# Reading an interface: minibinder variants against a YlbF family regulator

The target, a YlbF family regulator from Bacillota: MYEKIDALIEAIMKTDEFIRYQEAVSQLYQSQTMALLSRYQTLMEDYLKMRDYSVDVGQAEVKKQLQEVYQEMNQHSDIQNYYHSYHQLNDLLEEVTQVVFQDISCDLKIERYQL

The starting design, a 67-residue minibinder: SHYTDPFLIKFYYKLLSAAVLQNGTKDQALDVIKHMKDAADNSSPKLKKDIEAIIKDLKKAVKKKFN

Predicted structure:
């Protein structure tokens, strides 16, 4: 079981999708845009908690801040490339899971840094 | 050593959870949960949170499948 999963992960690491994702992550670190991504993730987590627990106080302000951060992120090509490569890799992983694990409903979306 | 990327680590544990549910015994699933708990305790706060979510989902699925 563990050996087959390790082999699958090693095969994924050789795909163009994973290589492009790694390059996009490396570019983010070099461009110093991680603080903007971290702020977006924090705001998104706060917004989702407020929505899930029906907290109305402050929700509009958090949503406004999310929209402002999102617009700023659109001005950074390294951030856009990161999200594009992330979604392509995630789509590959979802396809792999469906092929390998029939009848298993798995949520493979990684919400961190998700747009 | 292949799993320094938090994204791959999360995917690894999601795959391991799916595999043990499909092809494993209850005891094997409990061993996977223990392995993931150890990994979470040795991880950064954000990765720990992700692994703990996977553990929660696996525990629920084990209870449903093996009851």
């Amino acid at each position: 079981m563990y050996e087959k999963i390790d082999a699958l992960i090693e095969a994924i690491m050789k795909t163009d999708e994973f290589i492009r994702y790694q390059e996009a992550v490396s570019q983010l670190y070099q461009s110093q845009t991680m603080a903007l991504l971290s702020r977006y993730q924090t705001l998104m987590e706060d917004y989702l908690k407020m929505r899930d627990y029906s907290v109305d106080v402050g929700q509009a302000e958090v949503k406004k801040q999310l929209q402002e951060v999102y617009q700023e992120m659109n001005q950074h090509s390294d951030i856009q490339n990161y999200y594009h490569s992330y979604h392509q890799l995630n789509d590959l992983l979802e396809e792999v899971t469906q092929v390998v694990f029939q009848d298993i409903s798995c949520d493979l979306k990684i919400e961190r840094y998700q747009l | 050593s292949h799993y320094t990327d938090p994204f791959l680590i999360k995917f690894y544990y999601k795959l391991l959870s799916a595999a043990v549910l499909q092809n494993g015994t209850k005891d094997q699933a409990l061993d996977v949960i223990k392995h993931m708990k150890d990994a979470a305790d040795n991880s950064s706060p954000k990765l720990k949170k992700d692994i703990e979510a996977i553990i929660k989902d696996l525990k629920k699925a084990v209870k449903k499948k093996f009851n």

The site is largely helical and hydrophobic. The binder's first helix lies along target I5, I9, I12, M13 and F18, reaching target Y21, Y86, L89 and L93 at one end and M1, F101 and I104 at the other. The binder's opening loop sits beside target D6 and E10.

Every structure and binding outcome here is computed rather than measured. Each trial makes replacements in the running best, initially the starting design.

## Trial 1: Y3H and Q22E

Q: What follows from Y3H in the binder's opening loop and Q22E in its first helix?

A: Predicted affinity is about unchanged, so the starting design stays. Y3 hydrogen-bonds to target D6 and rests against I9, whereas histidine finds no lasting partner. E22 keeps the contact with target I104. New contacts from binder H2 and D5 may offset the loss.

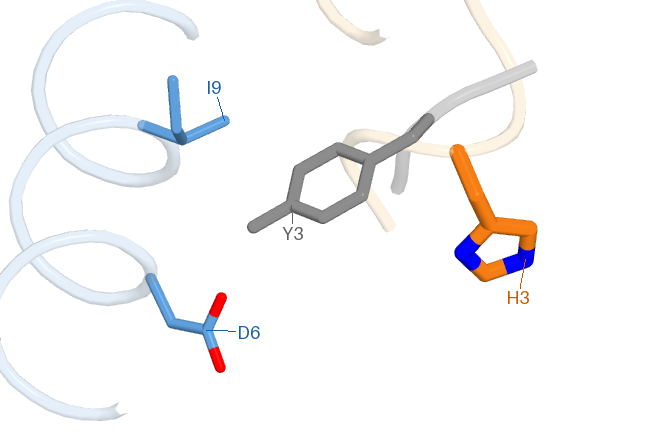
Y3H beside target D6 and I9, with the old side chain gray, the new one orange and target residues blue. In every panel, a dashed line is a polar contact in that particular model; the text follows the consensus of the predictions, so the two can differ.

## Trial 2: F7I

Q: How does F7I, a branched chain for a ring in the first helix, fare?

A: It scores above the start and becomes the running best. Isoleucine keeps target Y21, Y86 and L89 and trades L93 for L108. The binder shifts, bringing its D5 against target F18. A smaller aliphatic chain may settle more easily into this patch.

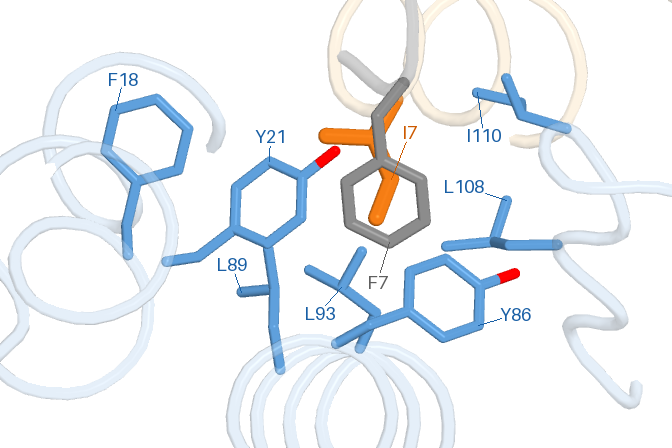
F7I among target Y21, Y86, L89, L93 and L108.

## Trial 3: F11R and L15E

Q: What happens when F11R and L15E put charges into the first helix?

A: Predicted affinity decreases sharply, and neither is kept. F11 had lain against target I9, I12, L93 and C106, and L15 against target I5 and F101. The variant cannot be placed reliably on the target. Burying charge is the likely cost, though either replacement could be responsible.

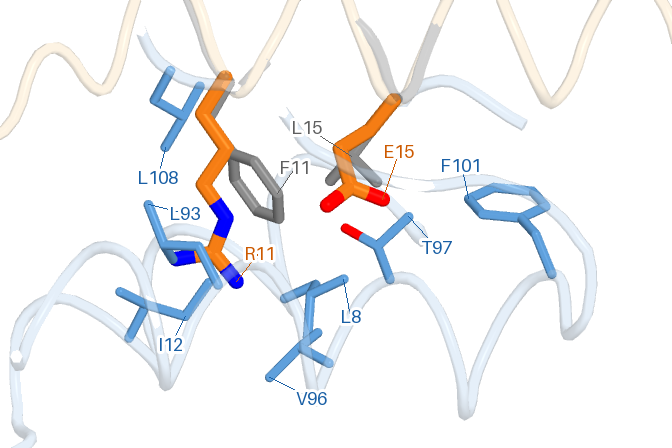
F11R and L15E laid onto the earlier pose, near target I12, L93 and F101.

## Trial 4: Y3Q and I7M

Q: Where do Y3Q and I7M, both flexible side chains, leave the design?

A: It scores below the running best. Glutamine loses tyrosine's hydrogen bonds to target D6 and its packing against I9 and M13. Methionine gives up target Y21 and L108 while reaching N90. This trial cannot separate the two effects.

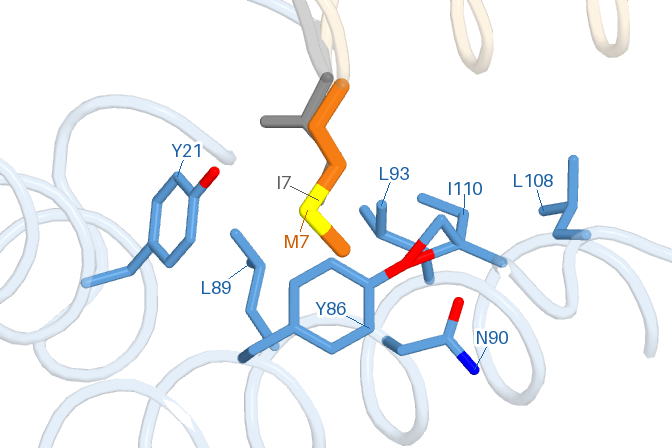
I7M near target Y21, Y86, L89, N90 and L108.

## Trial 5: I7V and Y12N

Q: What do the smaller side chains of I7V and Y12N do in the first helix?

A: They are expected to reduce affinity greatly. Valine retains only target Y21, losing Y86, L89 and L108, while asparagine keeps target I9 but loses I5. Thinner hydrophobic coverage at both places plausibly explains the drop.

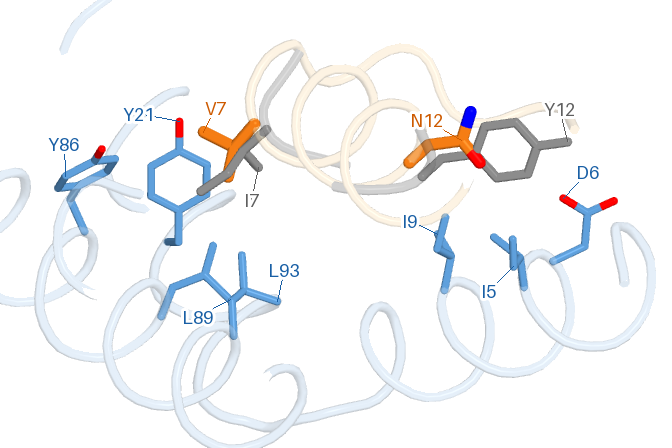
I7V and Y12N with target I5, I9, Y21, Y86 and L89.

## Trial 6: F11T

Q: How does the binder respond to F11T alone?

A: It underperforms in silico. Threonine still meets target I9 and L93 but not I12 or C106. The binder moves, separating its Y12 from target I9 and its L16 from target M1. The ring probably both fills this space and helps seat the helix.

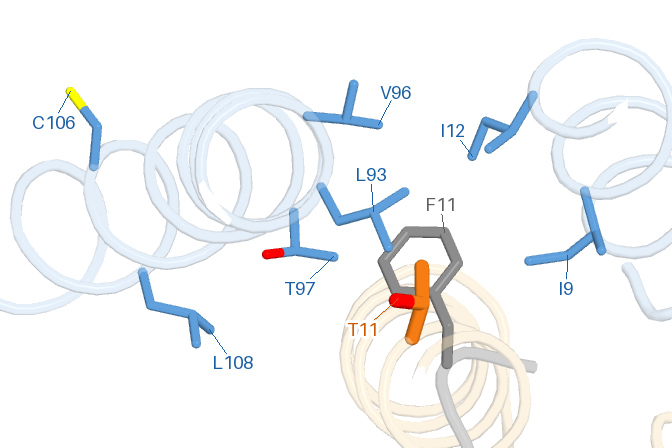
F11T among target I9, I12, L93 and C106.

## Trial 7: D5W

Q: Does D5W, a large ring in the opening loop, change the prediction?

A: The variant scores level with the running best and is not kept. Aspartate touches target F18, while tryptophan also reaches Y21, Q22 and V25 as the pose shifts. The contacts do not explain why this wider footprint brings no gain.

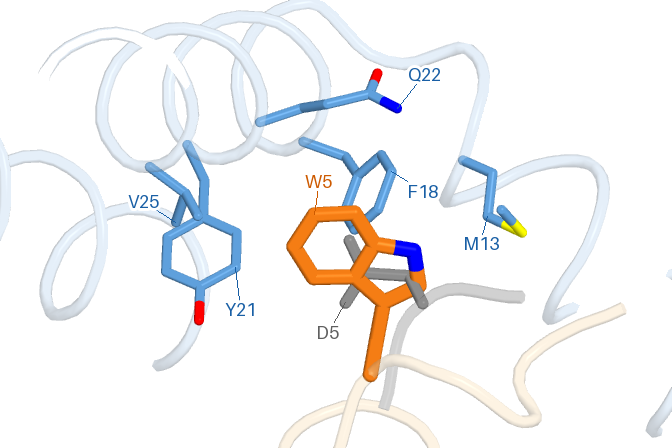
D5W beside target F18, Y21, Q22 and V25.

## Trial 8: I7W

Q: And what does tryptophan do in the first helix, as I7W?

A: Predicted affinity decreases. The ring keeps target L89 but exchanges Y21, Y86 and L108 for F18 and I110. Binder D5 also leaves target F18, and binder Y12 leaves target I9. As with phenylalanine, aromatic bulk seems to fit less well than isoleucine.

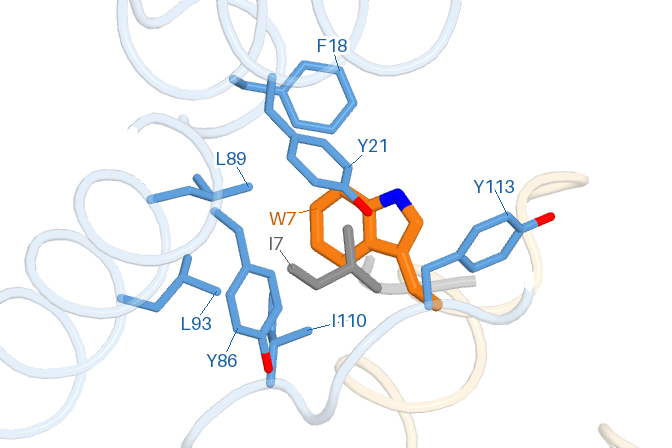
I7W among target F18, Y21, Y86, L89 and I110.

## Trial 9: F11Y

Q: What is the effect of adding a hydroxyl through F11Y?

A: Predicted affinity holds steady, and F11 stays. Tyrosine preserves packing with target I9, I12 and L93, and hydrogen-bonds to target T97 and the backbone of L93 and T97. Those bonds may only repay the cost of taking the hydroxyl out of water.

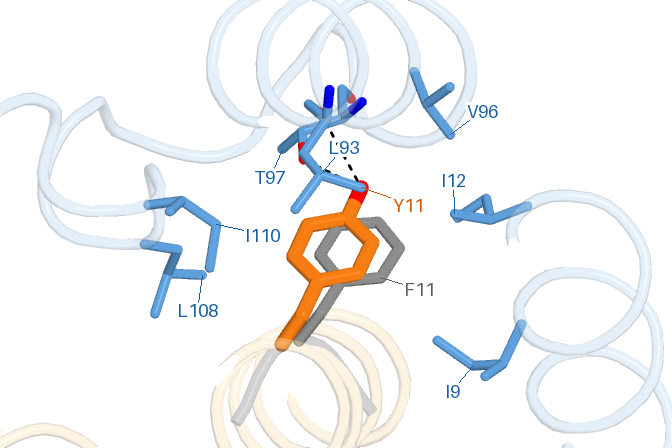
F11Y with target I9, I12, L93 and T97.

## Trial 10: L8M

Q: How does L8M, an unbranched chain in the binder's first helix, compare?

A: It scores below the running best. Both side chains touch target I9 and F18, but methionine meets target I12 in place of M13. Its flexibility may make it costlier to hold still.

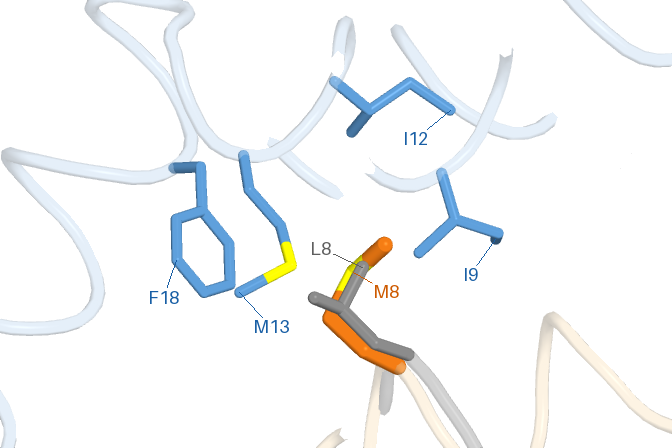
L8M beside target I9, I12, M13 and F18.

## Trial 11: D5T and I7F

Q: What comes of pairing D5T with I7F, which restores the original ring?

A: The pair underperforms in silico by a wide margin. Threonine loses target F18, which binder T4 picks up in a shifted pose. Phenylalanine gains target L93 but loses Y21 and L108. The direction agrees with trial 2, although D5T may share the cost.

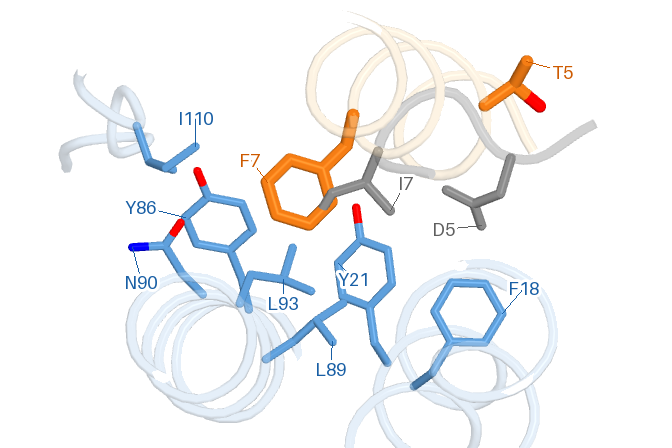
I7F and D5T near target F18, Y21, Y86, L89 and L93.

## Trial 12: L8I and A18L

Q: What do L8I and A18L, toward opposite ends of the first helix, do together?

A: They are expected to enhance affinity, and both join F7I in the running best. I8 keeps target M13 and F18 but releases I9. L18 touches target F101 and I104, as alanine did, and binder L15 gains target L8 and I9. The helix may pack more snugly, but neither replacement can be credited alone.

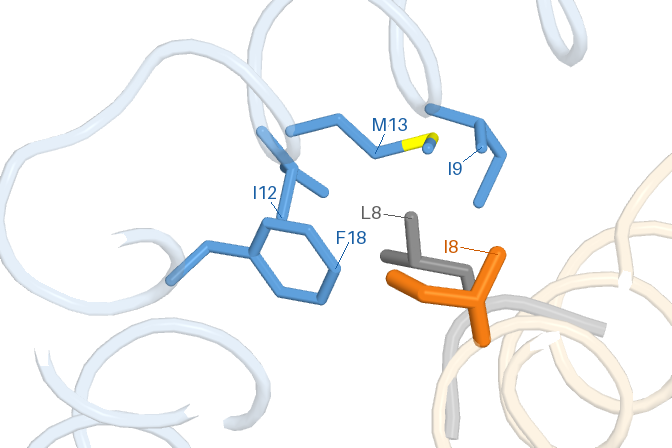
L8I with target I9, I12, M13 and F18.

## Trial 13: A19D

Q: How does A19D, a negative charge late in the first helix, fare?

A: It roughly ties the running best in silico, so alanine stays. Aspartate forms a salt bridge with target K4, keeps F101 and trades M1 for I5. Lost packing by binder D5 and L16, or the cost of desolvating the charge, may cancel the benefit.

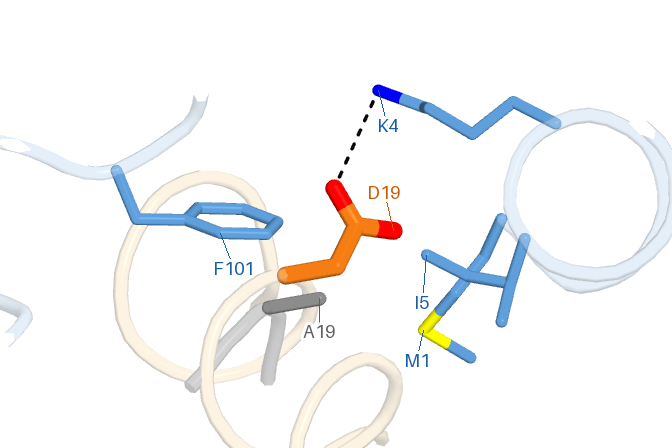
A19D beside target M1, K4, I5 and F101.

## Trial 14: Y3F and L16F

Q: What if Y3F and L16F place phenylalanine in both loop and helix?

A: Predicted affinity decreases steeply. F3 still lies against target I9 and M13 but lacks the hydroxyl that bonded to D6. F16 keeps target Y2 and I5 and loses M1. Trial 1 gave up the same hydrogen bond without a net penalty, so these contacts do not fully explain the fall.

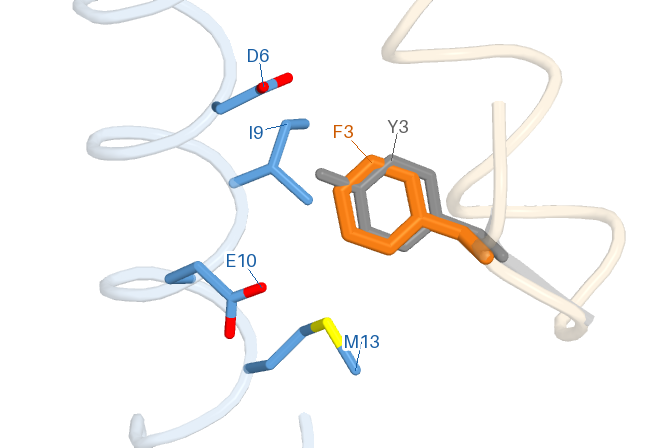
Y3F near target D6, I9, E10 and M13.

## Trial 15: F11V and L18I

Q: How do F11V and L18I, both branching near the backbone, compare with the running best?

A: Together they score below it. Valine no longer reaches target I12, and isoleucine keeps target F101 but loses I104. The loss of I12 echoes F11T, suggesting that reach matters at position 11, though L18I may contribute.

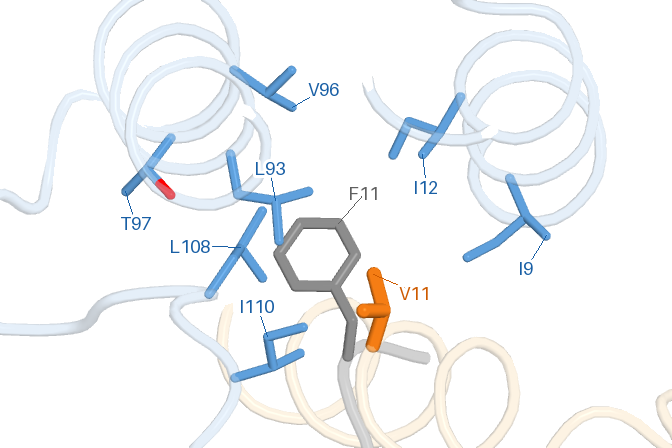
F11V among target I9, I12 and L93.

## Trial 16: I7M and F11Y

Q: What results when I7M and F11Y are combined?

A: Predicted affinity is much the same, and neither is carried forward. Methionine keeps target Y21, Y86 and L89, swapping L93 for N90. Tyrosine again hydrogen-bonds to target T97 and the L93 backbone. Methionine thus seems tolerable here, where, unlike in trial 4, it retains target Y21.

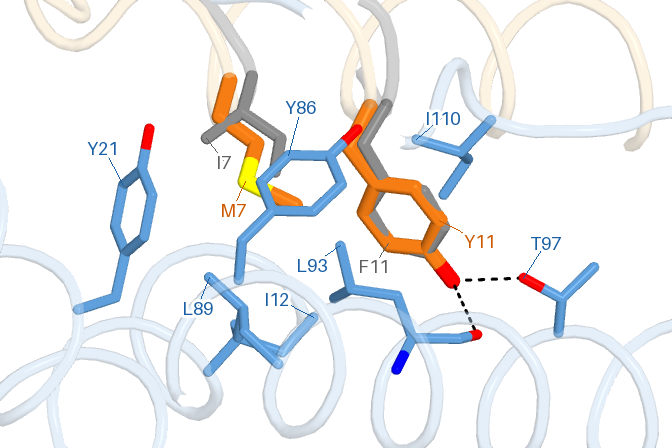
F11Y and I7M with target Y21, Y86, L89, L93 and T97.

## Trial 17: Y12R and I54M

Q: What do Y12R in the first helix and I54M in the third bring?

A: Predicted affinity increases, making this the running best. Arginine keeps target I9, loses I5 and forms a salt bridge with D6, while binder Y3 moves its hydrogen bond from target D6 to E10. Binder D5 now bonds to target Q22, and binder D31 to target Y2. I54 had no stable contact, and M54 only grazes target Y113. Charge pairing is a plausible cause, but neither replacement is tested alone.

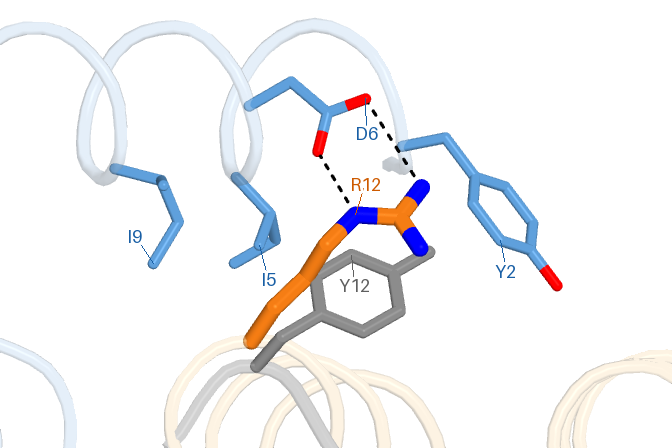
Y12R beside target Y2, I5, D6 and I9.

## The overall best

The design from trial 17 carries F7I, L8I, Y12R, A18L and I54M. It scores far above the start, and its interface is predicted with confidence.

Its sequence: SHYTDPIIIKFRYKLLSLAVLQNGTKDQALDVIKHMKDAADNSSPKLKKDIEAMIKDLKKAVKKKFN

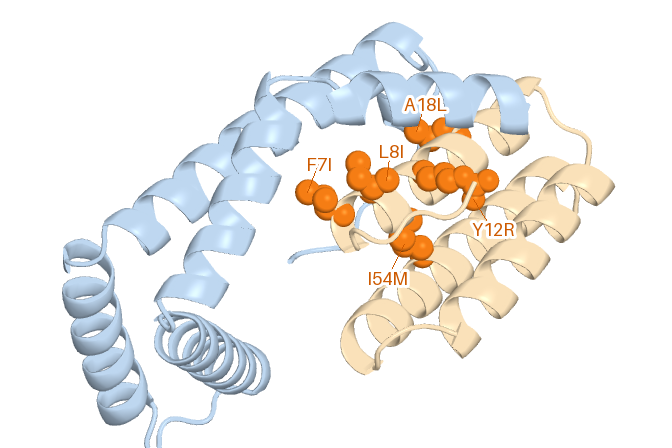
The final complex, with the target pale blue, the binder pale orange and side chains that differ from the start as orange spheres.

## What this target wants from a binder

The predictions favor a hydrophobic helical face built on binder positions 7, 8, 11, 15, 16 and 18. Position 7 suits a medium aliphatic chain such as isoleucine against target Y21, Y86 and L89. Position 11 suits phenylalanine or tyrosine, spanning target I9, I12 and L93. Binder I8 and L18 are favored as a pair, against target M13 and F18 and target F101 respectively. Leucine remains at 15 and 16, where alternatives appear only in paired replacements.

Beside this face, the best model meets target D6 with binder R12 and target E10 with binder Y3, though the support for arginine is shared with M54.

The predictions disfavor aromatic rings at 7, methionine at 8, short side chains at 11, and charges at 11 and 15 together, as well as I7V with Y12N and Y3F with L16F. Added contacts alone, as with D5W or F11Y, do not ensure higher predicted affinity.